The target is a cupredoxin domain-containing protein from Actinomycetes, or possibly one domain of it. The site is a patch of loops and neighbouring strands, with exposed hydrophobic residues, several prolines and a few threonines. The binder is a nanobody. No experiment stands behind what follows: every structure and every outcome is computed.

Target sequence: MTITVHVGAVVTWTNADQDSHTVTSVPPASQLQSPALNTSGVYRHTFTAAGTYAYLCTIHPFMTGTVVVTR

Starting nanobody: EVQLQASGGGFVQPGGSLRLSCAASGADIDRYIQGWFRQAPGKEREFVSAIKTRGGTTHYYADSVKGRFTISRDNSKNTVYLQMNSLRAEDTATYYCAWWEILEDLPPIWYWGQGTQVTVSS

A model of the two together, with the target as the first chain:
């Protein structure tokens, strides 16, 4: 899933599933580094630079997403 | 200390096959998820396939490789394999093996091998 936000935006991920998930940048990128999120767990990140930020769930690595950050 | 050695890349025509290997030392294979990522020039590293054995064996594939690639593991050799069939030009990339551990209260710990090049061209 791809979302687009402006620089300075705070993005919130909420786990609505019964399974645990993470929000993790694929190394060498490191901007997104959540712990395991149980049901209703929340992870927040403020994007301070424009760019394209890919991430995945490390428990279910086929579950991927992208945040596009614009000025 | 975990060390990963990836091998098996090469040049192949479209429709061909290759098998990648990732041998590991210094780690308990059963505690980690093992997998493959790939990176084409100018692109982000992307997930390809993974295998997890805790609580039974589970295989994961990116949609773009399902039905063509098969991940497997040989615990006696501490080695993970990626069999790549029906290769296409878009599979051209450097392929990286990775091991990672999921920690409840901390970000995951990652271990990466050196890349092995796969080139699919006429």
């Amino acid at each position: 899933m791809t979302i687009t936000v402006h620089v300075g935006a705070v993005v919130t991920w909420t786990n609505a599933d019964q399974d645990s998930h993470t929000v993790t940048s694929v190394p060498p990128a490191s901007q997104l580094q959540s712990p395991a999120l149980n049901t209703s767990g929340v992870y927040r990140h403020t994007f301070t630079a424009a760019g394209t930020y890919a991430y995945l769930c490390t428990i279910h690595p086929f579950m991927t997403g992208t945040v596009v950050v614009t000025r | 200390e975990v060390q990963l050695q990836a091998s098996g890349g090469g040049f192949v025509q479209p429709g061909g096959s290759l098998r990648l290997s990732c041998a590991a030392s210094g780690a308990d294979i059963d505690r980690y998820i093992q997998g493959w990522f790939r990176q084409a020039p100018g692109k982000e590293r992307e997930f390809v396939s993974a295998i997890k054995t805790r609580g039974g064996t589970t295989h994961y594939y990116a949609d773009s490789v399902k039905g063509r690639f098969t991940i497997s593991r040989d615990n006696s050799k501490n080695t993970v394999y990626l069999q790549m069939n029906s290769l296409r030009a878009e599979d051209t990339a450097t392929y990286y093996c990775a091991w990672w551990e999921i920690l409840e209260d901390l970000p995951p710990i990652w271990y990466w091998g050196q890349g092995t090049q796969v080139t699919v061209s006429s």

Numbering runs sequentially along each chain, with no antibody scheme. At the start, the binder's CDR3 lies across the target's T58 and its surroundings. In the binder's framework, F37 packs against target V26 and L56, R45 against V26, F47 and Y60 against P61 and F62, and W112 against P27. Edited residues are always the binder's, and each mutant is built on and compared with the current lead, initially the starting nanobody.

Q: What comes of I33->Q + W100->S + L106->F + P108->V? W100 hydrogen-bonds to the backbone of target T58 and packs against T58 and P61. P108 rests on target T24 and T58, while I33 grazes target T58 and I59, and L106 grazes target S34 and P35.

A: The mutant is predicted to bind much more weakly, and it has no reliable pose. Serine cannot match tryptophan's reach or surface, a plausible cause, though four edits share the blame.

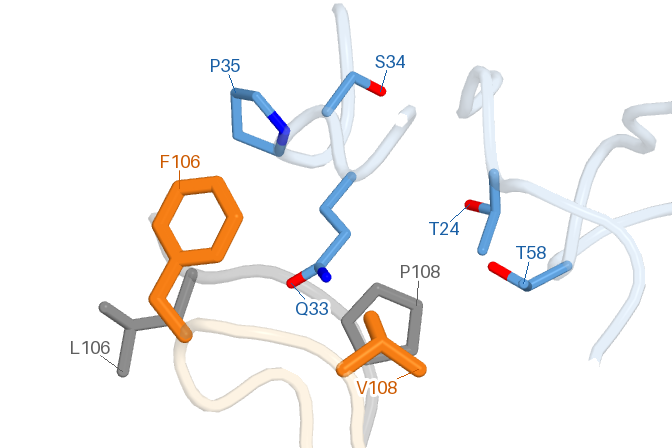
L106->F and P108->V near target T24, Q33, S34, P35 and T58, with old side chains gray, new ones orange and target residues blue. Throughout, dashed lines are the polar contacts of just the one model drawn; the description keeps to bonds found in a majority of the models.

Q: P107 sits against target Q33, and W110 against target P27 and T58. What about P107->N + W110->L?

A: Predicted binding is weaker, with no dependable placement. Leucine may be too small to span both partners, or the loop may miss proline's stiffness.

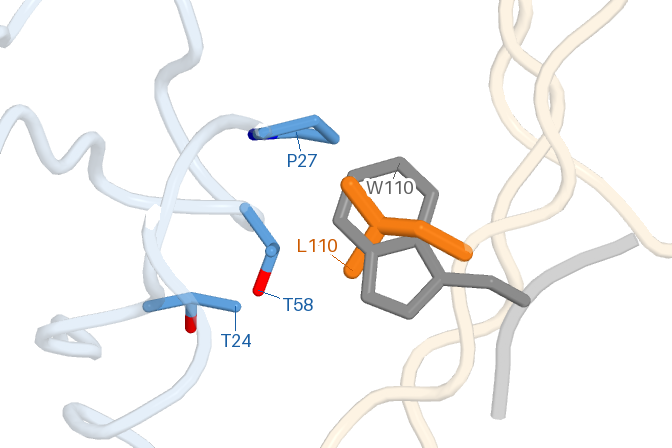
W110->L beside target T24, P27 and T58.

Q: E104 shares a backbone-to-backbone hydrogen bond with target A36. How does E104->P fare?

A: It is predicted to bind about as tightly as before, so the lead stays. The bond survives, presumably through the carbonyl, since proline has no backbone NH. The glutamate side chain seems dispensable here.

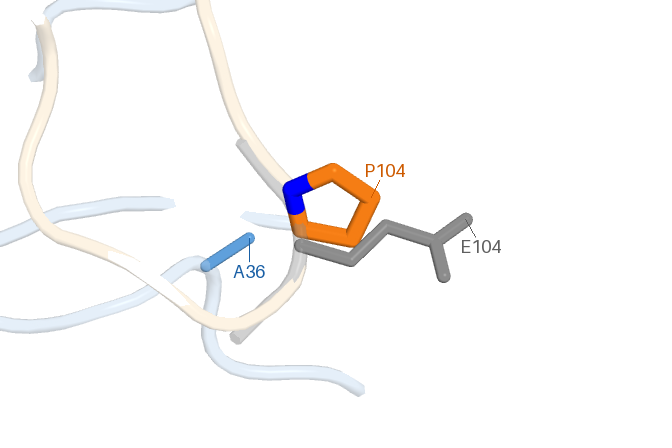
E104->P beside target A36.

Q: And W100->Q + I102->L + L106->Y + P107->V? W100 holds target T58 and P61, I102 packs against target T58 and I59, L106 brushes target S34 and P35, and P107 meets target Q33.

A: Much weaker binding is predicted, and the pose is uncertain. Glutamine can donate a hydrogen bond but lacks a broad ring, which may be part of the loss.

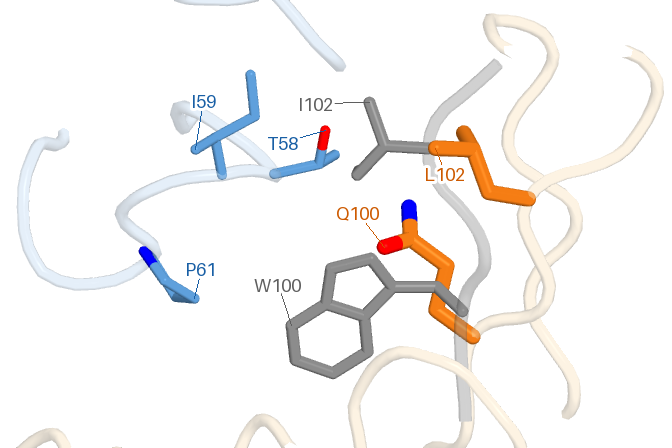
W100->Q and I102->L with target T58, I59 and P61.

Q: Consider I102->S + E104->Q + P107->L + W110->H. On the target, I102 touches T58 and I59, E104 bonds to A36, P107 touches Q33, and W110 covers P27 and T58. What follows?

A: This mutant is expected to bind far more weakly and finds no convincing pose. Serine and histidine both offer less hydrophobic surface to target T58, a likely but unisolated cause.

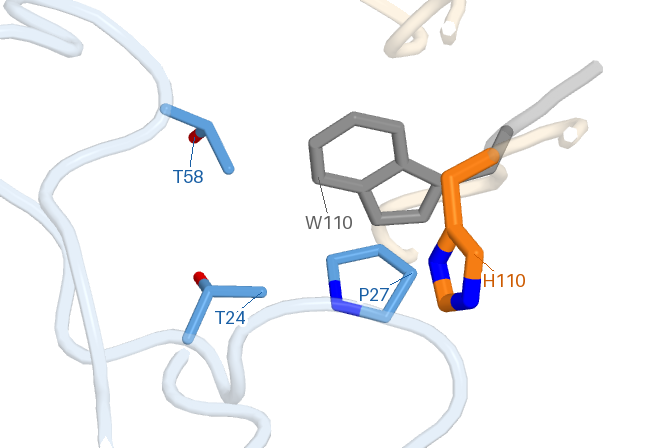
W110->H near target T24, P27 and T58.

Q: L106 only skims target S34 and P35, while W110 lies on target P27 and T58. What does L106->E + W110->F do?

A: It weakens predicted binding and leaves the placement unclear. The smaller ring, the new charge or both could be responsible.

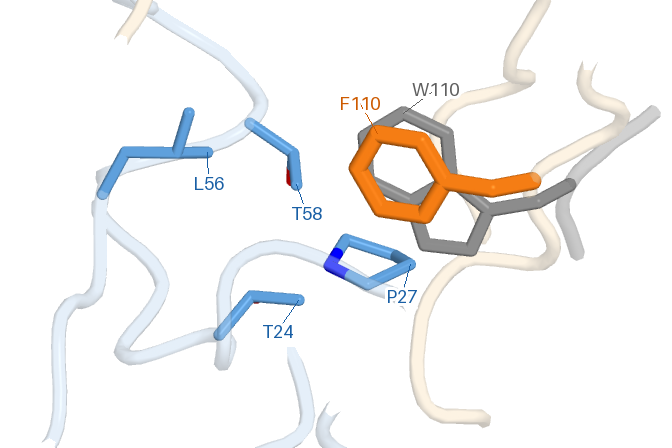
W110->F with target T24, P27, L56 and T58.

Q: A50, in CDR2, makes glancing contact with target P61. What happens with A50->M?

A: The mutant is predicted to bind more weakly, without a trustworthy pose. This edit stands alone, so it suggests there is little room beside target P61, which the binder's F47, Y60 and W100 already touch.

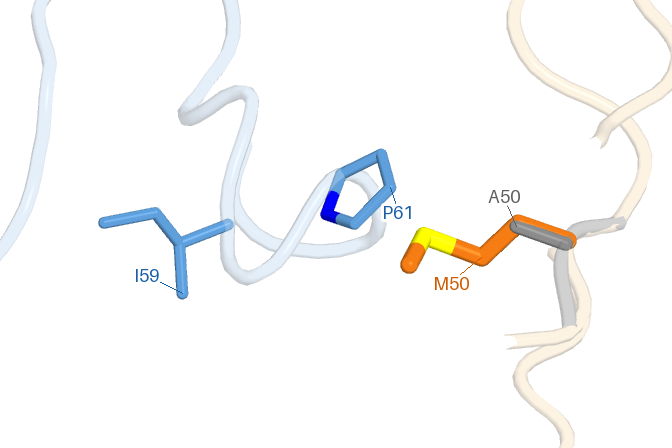
A50->M near target I59 and P61.

Q: L103 just reaches target A36, and P108 packs against target T24 and T58. What of L103->F + P108->Q?

A: The pair is predicted to bind more tightly and becomes the current lead. F103 packs against target I59, and Q108 keeps the contact with target T58, although the binder's P107 loosens from target Q33. An aromatic ring on an exposed isoleucine is an attractive explanation, but neither edit is tested alone.

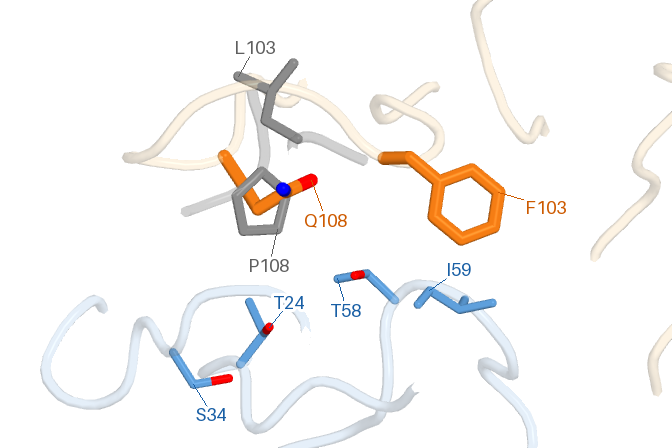
P108->Q and L103->F with target T24, S34, T58 and I59.

Q: What about T53->V + E101->R + Q108->A + W110->F? T53 and E101 have no lasting target contact, Q108 touches target T58, and W110 touches target P27 and T58.

A: Binding is predicted to weaken. Yet A108 and F110 keep the same partners, V53 and R101 stay clear, and the binder's P107 regains target Q33. The contacts do not explain the loss.

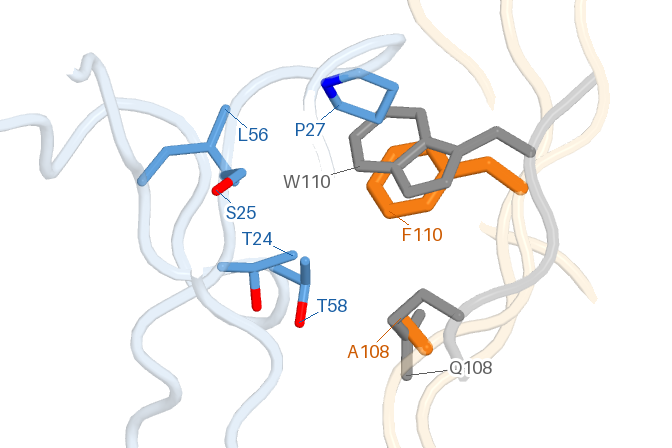
W110->F and Q108->A near target T24, S25, P27, L56 and T58.

Q: Take A50->E + F103->S + L106->N + Q108->F. On the target, A50 grazes P61, F103 packs against I59, L106 now packs against S34 and P35, and Q108 meets T58. How does it fare?

A: It is predicted to bind much more weakly, and no pose can be trusted. Two hydrophobic contacts turn polar and a larger, charged residue enters position 50, any of which might hurt.

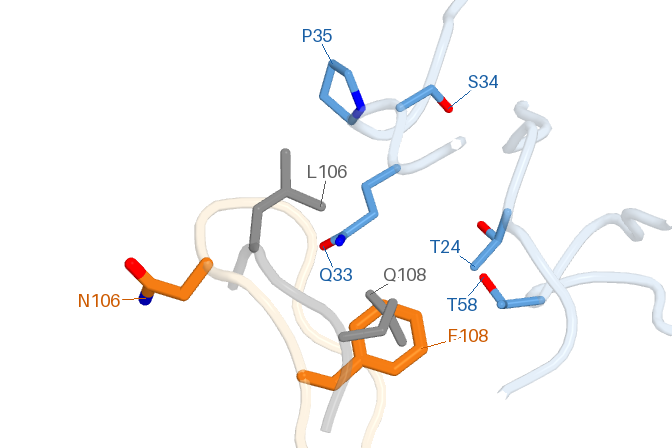
Q108->F and L106->N, laid onto the earlier design's pose, with target T24, Q33, S34, P35 and T58.

Q: And F103->Y + L106->W + P107->S + Q108->N? F103 rests on target I59, L106 on target S34 and P35, and Q108 on target T58, while P107 brushes target Q33.

A: The prediction is weaker binding. Y103, W106 and S107 hold no steady contact, and N108 only skims target T24, Q33, S34 and T58. This stretch of loop seems to lose its fit despite its larger rings.

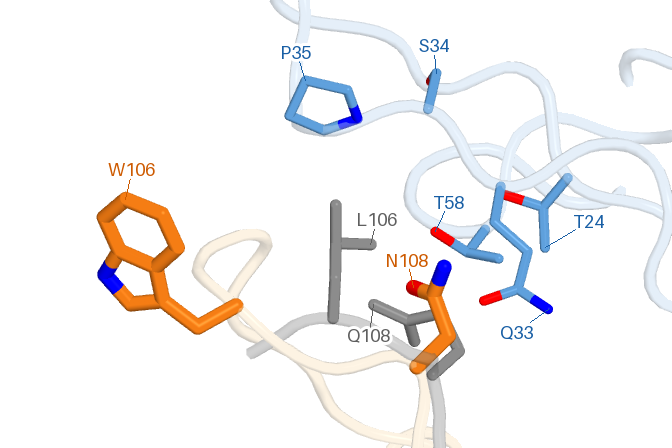
Q108->N and L106->W near target T24, Q33, S34, P35 and T58.

Q: L106 lies against target S34 and P35. What does L106->P bring?

A: The mutant is predicted to bind more tightly and takes over as the current lead. P106 keeps both partners and adds target Q33. In this design Q108 also packs against target T24 and T58, and its backbone hydrogen-bonds to target Q33. Proline earns the credit alone, probably by holding the loop in a shape that suits this surface.

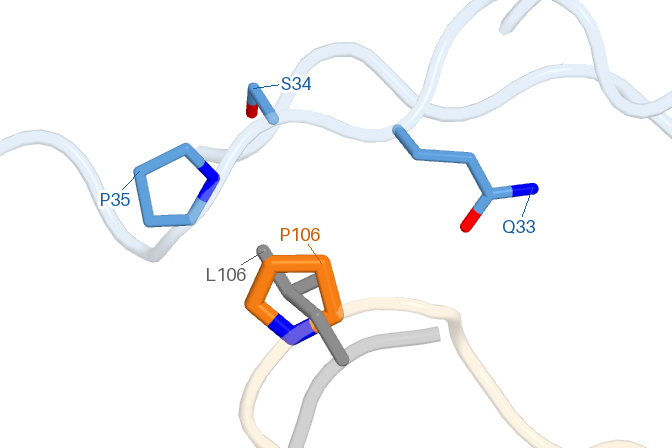
L106->P with target Q33, S34 and P35.

Q: What comes of T53->W + I102->L + Q108->A + I109->D? Of these residues, only Q108 steadily touches the target in the current lead, at T24, T58 and Q33.

A: Predicted binding is far weaker. A108 loses those contacts, W53 and D109 make none, and L102 merely grazes target T58. The binder's W110 gains target L56, evidently too little to compensate. Trimming Q108 is the visible suspect, though the other edits may contribute.

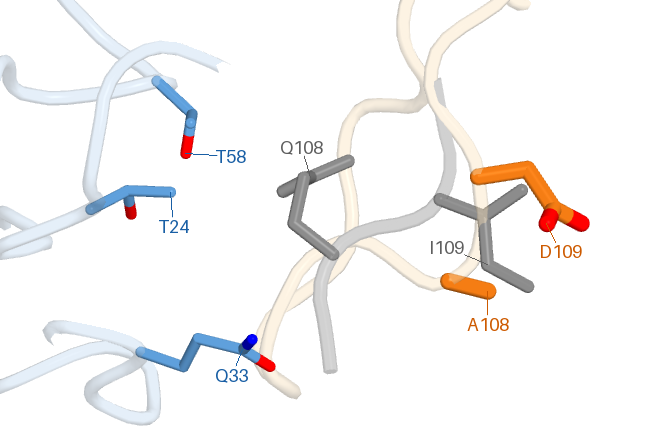
Q108->A and I109->D near target T24, Q33 and T58.

Q: The binder's I33, in CDR1, brushes target T58 and I59, while its Q34, T53 and E104 have no steady contact in the current lead. What about I33->Y + Q34->L + T53->S + E104->P?

A: Tighter binding is predicted, making this the current lead. Y33 packs against target I59 and hydrogen-bonds to its backbone, P104 packs against target T22, and L34 and S53 stay clear. The backbone of I102 gains a bond to target T58, while W110 lets go of T58. Tyrosine's ring and hydroxyl make it a likely contributor. E104->P made no difference alone earlier, but its surroundings have changed, so credit stays shared.

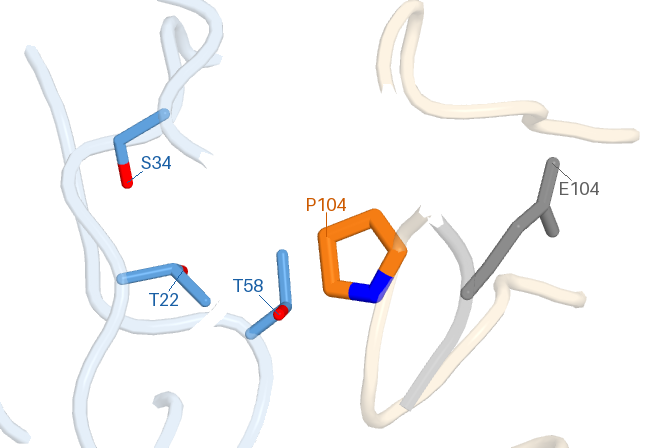
E104->P with target T22, S34 and T58.

Q: The binder's G56, in CDR2, has no regular contact with the target. What does G56->R do?

A: It is predicted to bind more weakly. R56 makes no steady contact either, so the interface offers no explanation. Perhaps CDR2 needs a backbone shape that glycine adopts easily.

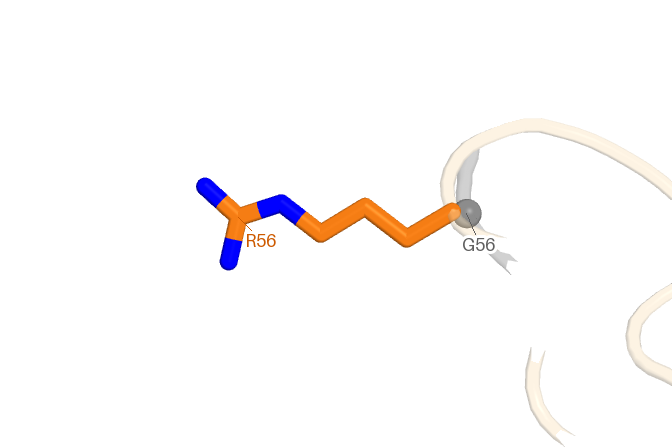
G56->R, with no target residue close enough to be drawn.

Q: Consider A50->N + W100->Y + I102->R + F103->L. A50 grazes target P61, W100 packs against target T58 and P61, and I102 and F103 against target I59. W100 and I102 also hydrogen-bond to target T58. What follows?

A: The mutant is expected to bind much more weakly, with no settled pose. All the edits fall around one largely nonpolar target loop, where new charge and altered packing are probably hard to accommodate.

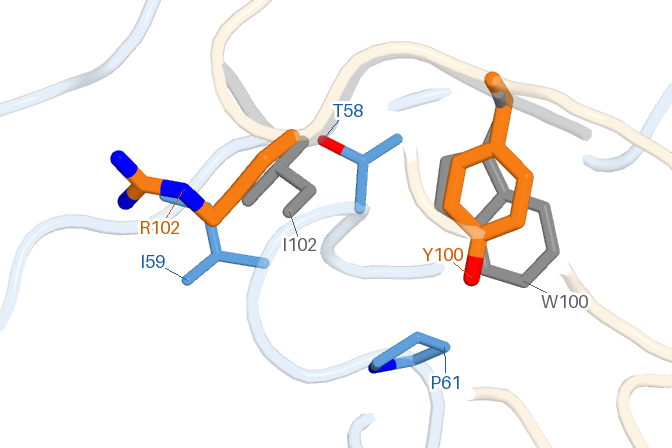
W100->Y and I102->R near target T58, I59 and P61.

Q: What of W100->Y + P104->F? W100 bonds to the backbone of target T58 and covers T58 and P61, while P104 rests on target T22.

A: Far weaker binding is predicted, and the placement is unreliable. Tyrosine holds its hydrogen-bond donor in a different place from tryptophan, and may be unable to bond and pack at once. Phenylalanine at 104 could also disturb the loop.

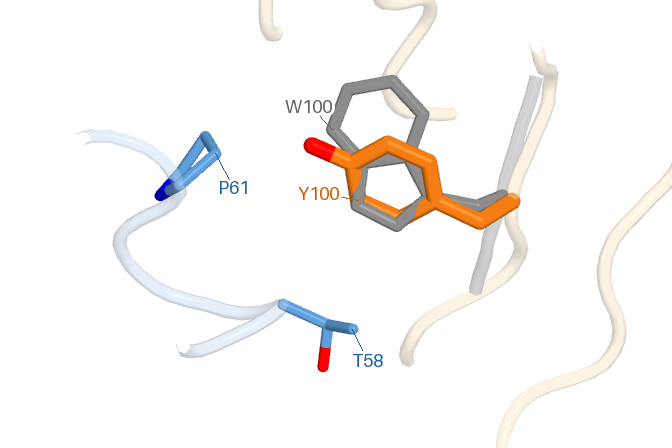
W100->Y beside target T58 and P61.

The best design overall carries I33->Y + Q34->L + T53->S + L103->F + E104->P + L106->P + P108->Q. It is predicted to bind much more tightly than the start, with moderate confidence in the modelled interface.

Final nanobody: EVQLQASGGGFVQPGGSLRLSCAASGADIDRYYLGWFRQAPGKEREFVSAIKSRGGTTHYYADSVKGRFTISRDNSKNTVYLQMNSLRAEDTATYYCAWWEIFPDPPQIWYWGQGTQVTVSS

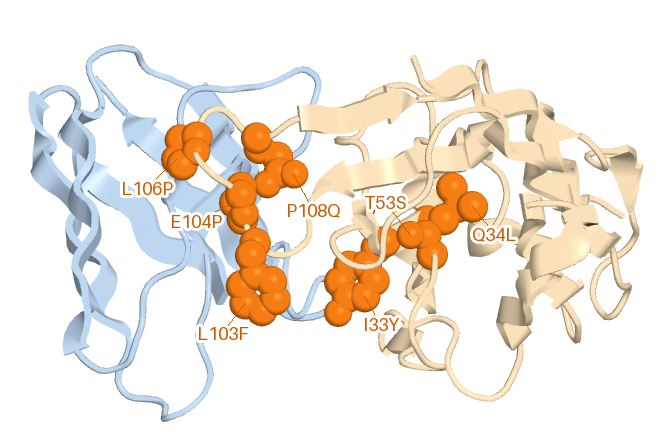
The whole final complex, with the target pale blue, the binder pale orange and side chains that differ from the start as orange spheres.

For this target, the predictions favor hydrophobic cover of its T58, I59 and P61, together with hydrogen bonds to that loop's backbone. On the binder, that means tryptophan at 100, tyrosine at 33, isoleucine at 102 and phenylalanine at 103. They favor proline at 106 against target Q33 and P35, the one gain traced to a single edit, alongside glutamine at 108 over target T24 and T58 and proline at 104 on target T22. Aromatic side chains complete the interface: W110 and W112 on target P27, F37 on target V26 and L56, and F47 and Y60 on target P61 and F62. Of these, only W110 is ever edited.

The predictions argue against enlarging the binder's A50 or putting arginine in place of its G56. They also discourage replacing W100 or W110, even with another aromatic residue: every such mutant is predicted to bind more weakly, although each carries other edits too.